Fitting a minibinder to the helical face of ribosomal protein S12

How does a small protein grip a surface that mixes oily side chains with charges of both signs? Covering nonpolar groups is usually favorable, but taking water away from a charge costs energy unless a partner compensates. That is the problem at this largely helical site on 40S ribosomal protein S12.

Target sequence: MADDEPVETEEQPQVPAEGGVMDLNSALKQALKKALIHDGVARGVREAVKALDRRQAHLCILAQDCDSAEYVRLVEALAQESGIKIVKVPDGKTLGEWVGLCKLDREGKPRKVVKCSCAVIKDWGEQSEAKNFLSEQLASS

Starting minibinder, 81 residues: GPLTEADRRLQRSLLRRIRENPTLETVREAYEEAVASGNPMLILLFGTLIEMARRDLERAMVVFNYMLRAAEAEEARRRAQ

All structures and effects on binding described here come from computation, not experiment. Each design alters the template, meaning the best design so far. Substitutions are always in the binder, and target residues are labelled as such.

Design 1. Problem: What does Arg55→Glu do in helix 3? Solution: It is predicted to be deleterious. Arg55 forms a salt bridge with target Asp53, whereas glutamate only grazes target Asp53 and Arg54. Replacing an attractive charge pair with two acids probably explains the loss.

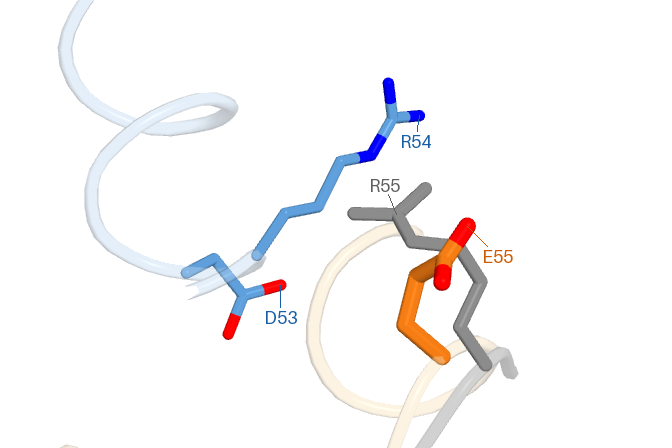
Arg55→Glu near target Asp53 and Arg54, with the old binder overlaid on the new pose, the old side chain gray, the new one orange and target residues blue. In every panel, a dashed line is a polar contact in that particular model; a bond that most other predictions lack is treated as absent in the text.

Design 2. Problem: How does Tyr66→Asn/Arg77→Lys fare in helix 4? Solution: The pair is expected to enhance affinity and becomes the template. Tyr66 lies against target Glu76, Ala77 and Gln80, while asparagine keeps only the alanine contact. Arg77 sits near the similarly charged target Arg73, but lysine has no lasting contact. Reduced repulsion may help, though neither substitution is tested alone here.

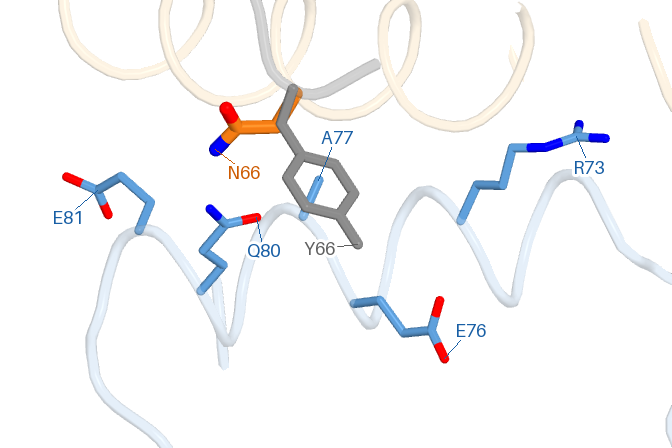
Tyr66→Asn beside target Glu76, Ala77 and Gln80.

Design 3. Problem: Does Asp7→Glu in helix 1 matter? Solution: It is predicted to be neutral, and the template stays. Neither acid holds a steady contact with the target.

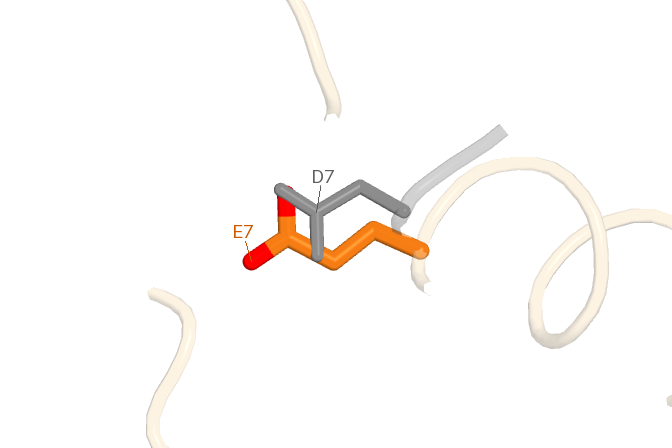
Asp7→Glu, with no target residue near enough to draw.

Design 4. Problem: What follows from Met52→Glu/Glu74→Asp? Solution: By the model, this design is far less likely to bind, and it cannot be placed reliably. Met52 in helix 3 rests against target Asp53, Leu74 and Leu78, while Glu74 in helix 4 only brushes target Arg73. A new negative charge beside two leucines and an acid is a plausible cause.

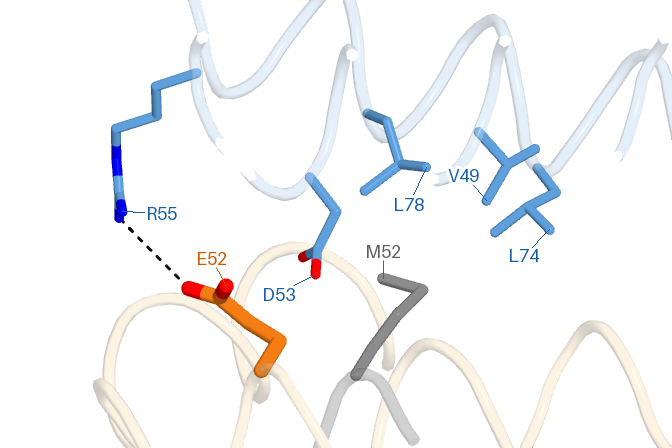
Met52→Glu among target Val49, Asp53, Leu74 and Leu78.

Design 5. Problem: What about Met52→Gln alone? Solution: A much weaker binder is expected, again with an uncertain placement. Glutamine is uncharged and about as long as methionine, which suggests that the target leucines need a nonpolar partner here.

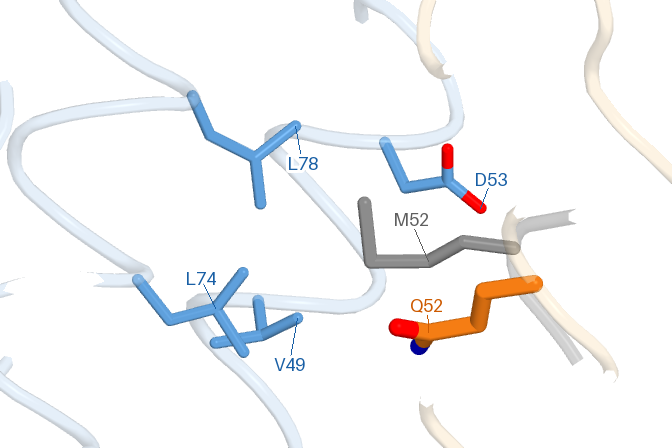
Met52→Gln overlaid on the earlier pose, near target Asp53, Leu74 and Leu78.

Design 6. Problem: How does helix 4 respond to Val63→Leu? Solution: The substitution is predicted to be strongly deleterious. Valine nestles against target Ala77, Leu78 and Glu81, whereas leucine merely skims the first two. Hydrogen bonds to target Tyr71 and Arg73 also vanish elsewhere, so the larger side chain may shift the whole fit.

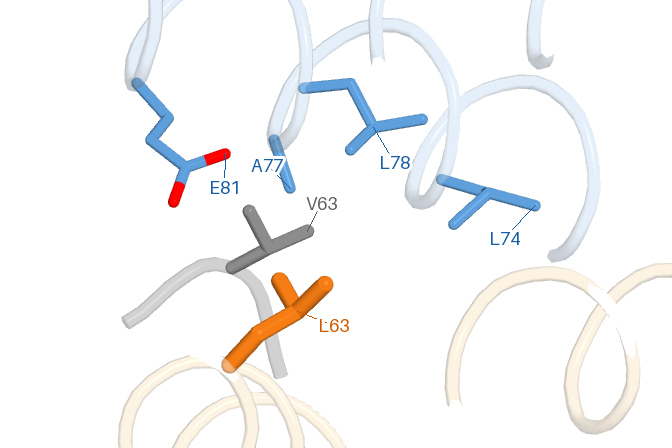
Val63→Leu facing target Ala77, Leu78 and Glu81.

Design 7. Problem: What is the effect of Leu44→Val/Met52→His in helix 3? Solution: It is expected to reduce affinity sharply, and no dependable complex emerges. In the template, Leu44 touches target Arg46 and Tyr71, and its backbone hydrogen bonds to that tyrosine. Another polar replacement for Met52 fits the earlier pattern, but valine may share the blame.

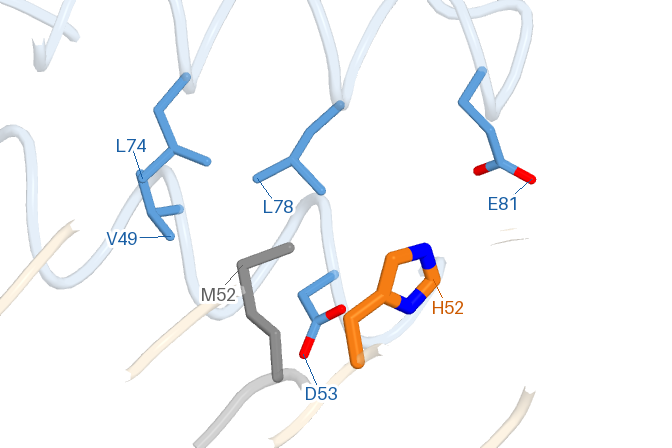
Met52→His near target Val49, Asp53, Leu74 and Leu78.

Design 8. Problem: Where does Leu45→Thr/Leu49→Phe/Arg55→Met lead? Solution: The model finds binding far less likely and offers no trustworthy arrangement. Both original leucines in helix 3 contact target Leu74, and methionine cannot replace the salt bridge to target Asp53. Packing and charge change together, so their costs cannot be separated.

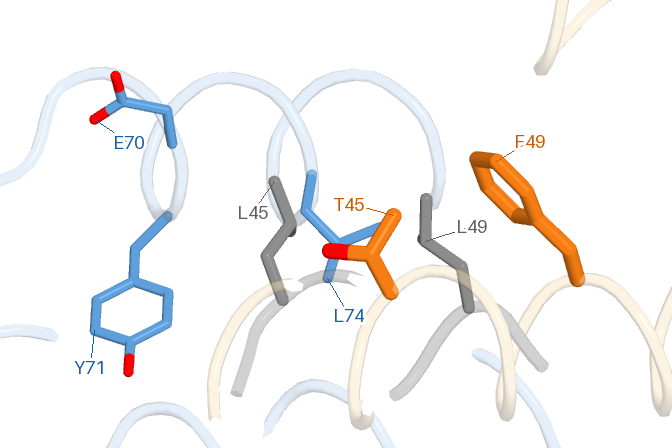
Leu45→Thr/Leu49→Phe beside target Glu70, Tyr71 and Leu74.

Design 9. Problem: What happens with Leu45→Trp? Solution: This design is expected to be a stronger binder and becomes the template. Tryptophan keeps leucine's contacts with target Glu70 and Leu74, and its ring NH adds a hydrogen bond to that glutamate's backbone. Binder Arg8 gains a salt bridge to the same glutamate, although hydrogen bonds to target Tyr71 and Arg73 disappear. A broad ring carrying a donor seems to suit this partly polar spot.

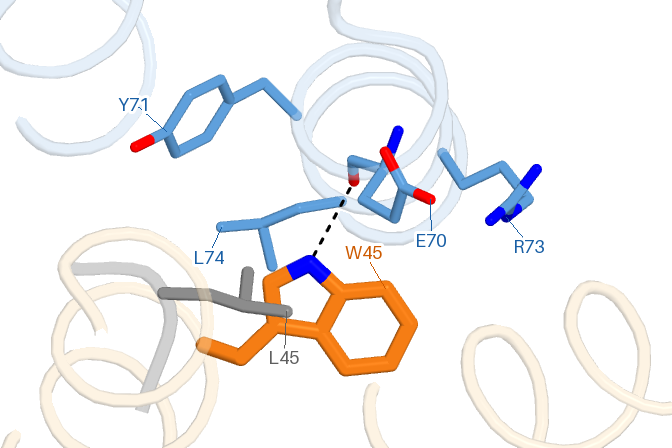
Leu45→Trp with target Glu70, Tyr71, Arg73 and Leu74.

Design 10. Problem: What does the reversal Lys77→Arg do? Solution: Predicted affinity is essentially unchanged, so lysine stays. Neither side chain engages the target steadily. This hints that Asn66 mattered more in design 2, though the template has since changed.

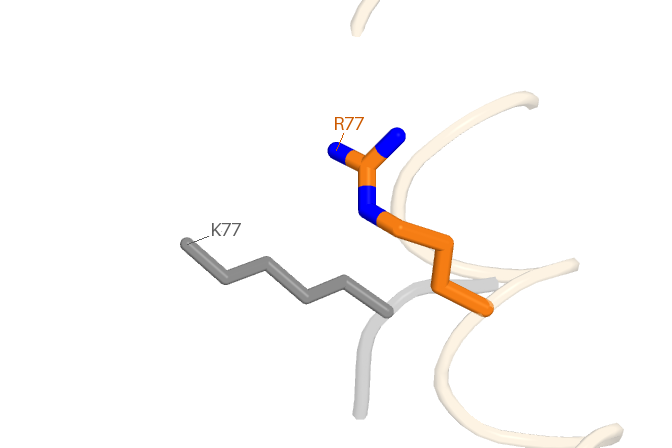
Lys77→Arg, with no target residue close enough to show.

Design 11. Problem: How does Met41→Phe/Asn66→Tyr compare with the template? Solution: It is predicted to be highly deleterious. In helix 3, phenylalanine retains methionine's contacts with target Glu70 and Tyr71 and adds target Ser68. Tyrosine reaches target Glu81 but loses asparagine's hydrogen bond to the backbone of target Ala77. Either substitution could be responsible, and touching more residues evidently guarantees nothing.

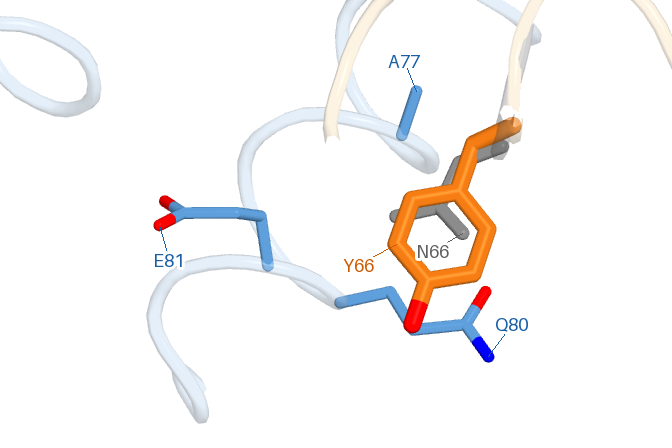
Asn66→Tyr beside target Ala77, Gln80 and Glu81.

Design 12. Problem: What comes of Met41→Ile/Arg59→His? Solution: Expected affinity falls steeply. Isoleucine keeps methionine's partners. Arg59 in helix 4 forms salt bridges with target Asp53 and Glu81 and hydrogen bonds to the backbone of target Leu52 and Asp53, while histidine holds only the glutamate. Losing that network is the likelier cause.

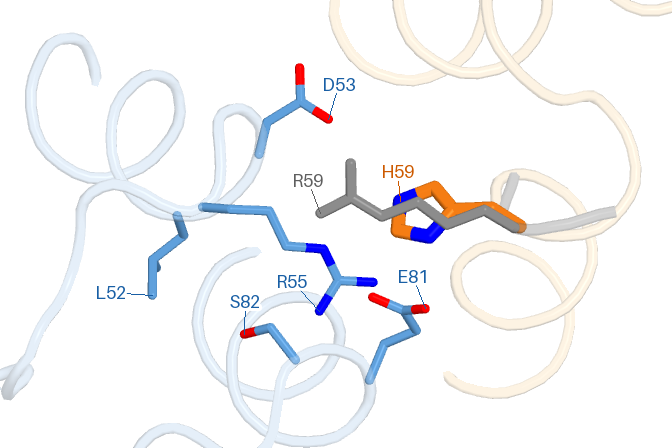
Arg59→His among target Leu52, Asp53, Arg55 and Glu81.

Design 13. Problem: What if tryptophan moves, through Trp45→Val/Ala70→Trp? Solution: The result is expected to be a much weaker binder. Valine still touches target Glu70 and Leu74, but its side chain cannot donate a hydrogen bond. In helix 4, position 70 trades target Arg73 for target Glu76 and Ala77. Both changes may contribute.

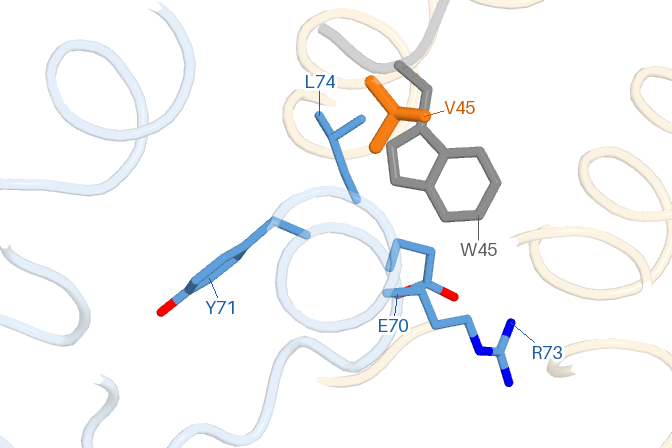
Trp45→Val near target Glu70, Tyr71 and Leu74.

Design 14. Problem: How does Val62→Ala/Asn66→Tyr play out in helix 4? Solution: It is less likely to bind, by the model. Alanine scarcely reaches target Glu81, where valine rests, and tyrosine gives up the backbone hydrogen bond to target Ala77. Salt bridges to target Glu70 and Arg73 also go, leaving several possible causes.

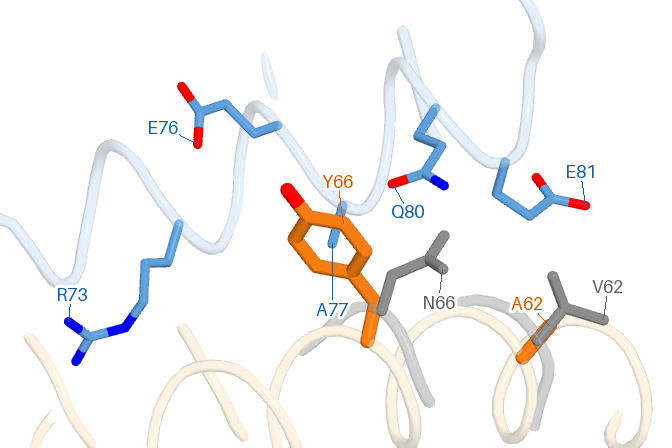
Val62→Ala/Asn66→Tyr with target Glu76, Ala77, Gln80 and Glu81.

Design 15. Problem: What does the charge swap Arg55→Glu/Glu74→Arg bring? Solution: It is predicted to be severely deleterious, with no reliable binding geometry. The original residues pair with target Asp53 and Arg73, respectively, so the swap probably turns both attractions into repulsions despite preserving net charge.

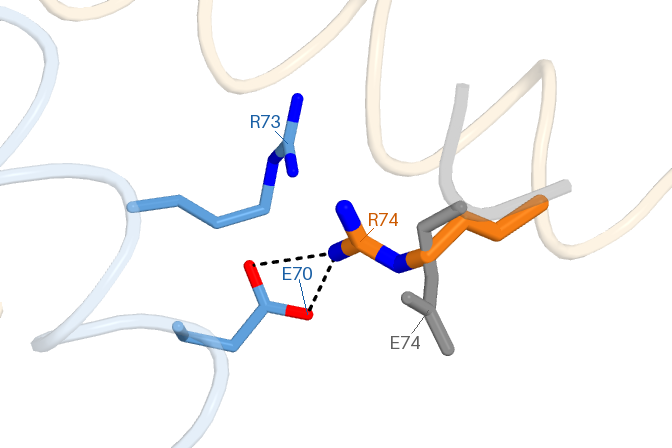
Glu74→Arg near target Glu70 and Arg73.

Design 16. Problem: How does Arg59→Lys fare alone? Solution: It is expected to reduce affinity greatly. Lysine sustains none of arginine's contacts. Positive charge thus appears insufficient, perhaps because only arginine's flat, branched tip can donate hydrogen bonds across this gap.

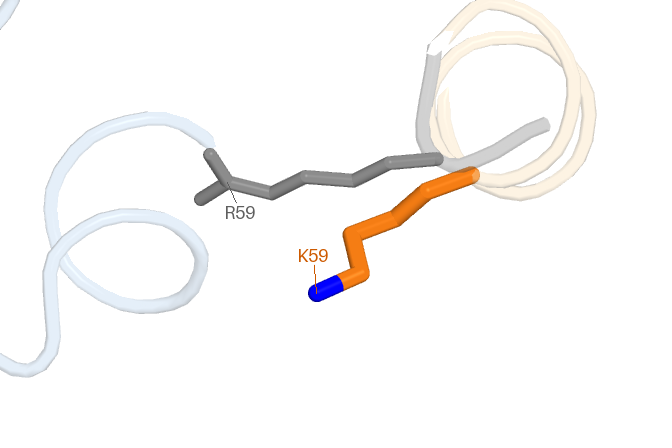
Arg59→Lys, with the old binder overlaid on the new pose and no target residue near enough to draw.

Design 17. Problem: What results from Asp7→Glu/Leu44→Ala/Asn66→Tyr? Solution: The combination is predicted to be beneficial and becomes the template. Position 7 still lacks a steady contact, alanine largely withdraws from target Arg46, Tyr71 and Leu74, and tyrosine covers target Ala77 and Gln80 without asparagine's hydrogen bond. Meanwhile, Trp45 shifts from target Leu74 to target Tyr71, and binder Leu49 and Met52 take up that leucine. The smaller alanine may permit this repacking, but its role is not isolated.

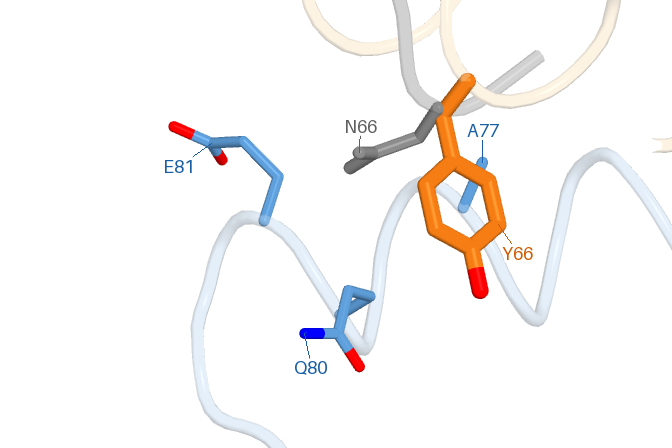
Asn66→Tyr facing target Ala77, Gln80 and Glu81.

Design 18. Problem: What is the effect of Glu51→Ile/Arg55→Gly/Arg59→Lys? Solution: Binding becomes far less likely in the model, which cannot settle on a placement. Glu51 in helix 3 hardly meets target Asp53, but both arginines form salt bridges with it, so their removal probably dominates.

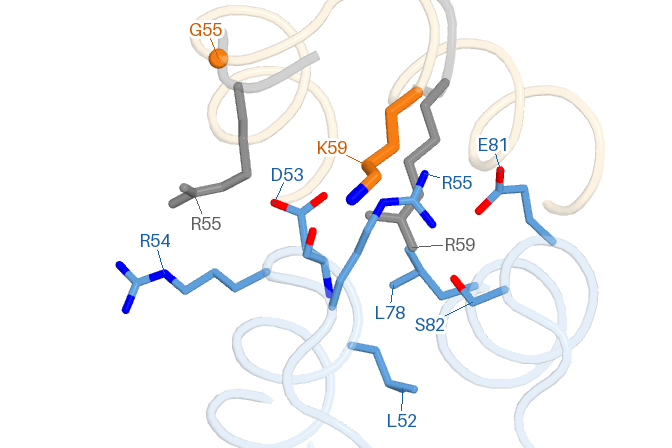
Arg55→Gly/Arg59→Lys overlaid on the earlier pose, near target Asp53, Arg54 and Glu81.

Design 19. Problem: How does Ala44→Leu/Trp45→Leu/Glu74→Asp turn out? Solution: A much weaker binder is predicted. Leu44 gains a hydrogen bond from its backbone to target Tyr71, and Asp74 pairs with target Arg73, but the tryptophan's bond to target Glu70 is gone. That loss agrees with design 9, although the other substitutions may also count.

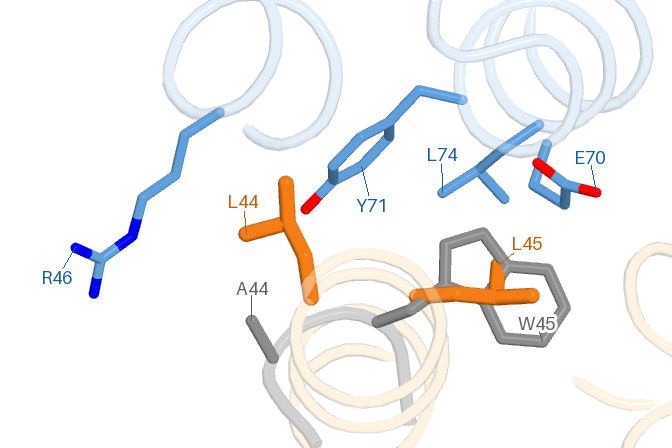
Ala44→Leu/Trp45→Leu beside target Arg46, Glu70, Tyr71 and Leu74.

The best overall is design 17, expected to be a far stronger binder than the start and modelled with a confident interface. It carries Asp7→Glu/Leu44→Ala/Leu45→Trp/Arg77→Lys, with position 66 back at tyrosine.

Final sequence: GPLTEAERRLQRSLLRRIRENPTLETVREAYEEAVASGNPMLIAWFGTLIEMARRDLERAMVVFNYMLRAAEAEEAKRRAQ

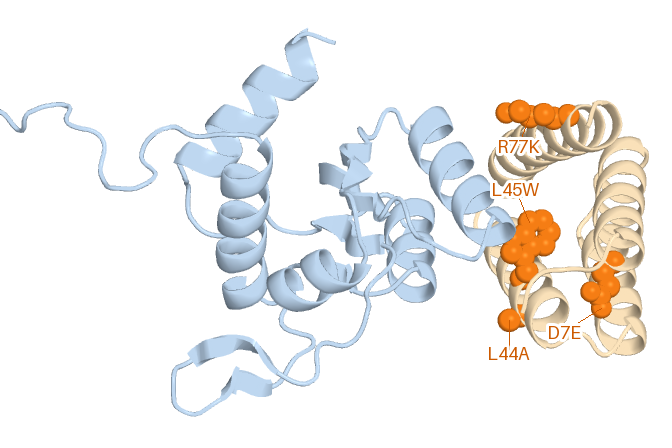
The final complex, with the target pale blue, the binder pale orange and side chains that differ from the start as orange spheres.

For this target, the predictions favor a nonpolar center on binder helices 3 and 4. Met52 covers target Leu74 and Leu78, supported by binder Leu49 and Met67, while compact Val63 fits beside target Ala77. At one edge, Trp45 combines packing with a hydrogen bond to the target backbone. At the other, binder Arg55 and Arg59 pair with target Asp53, and the latter also reaches target Glu81.

Preferences at binder positions 44 and 66 are less certain, because they change only alongside others, and the conservative swaps at 7 and 77 matter little alone. The predictions argue against polar residues at 52, an acid at 55, leucine at 63 and any replacement tried for Arg59, even lysine.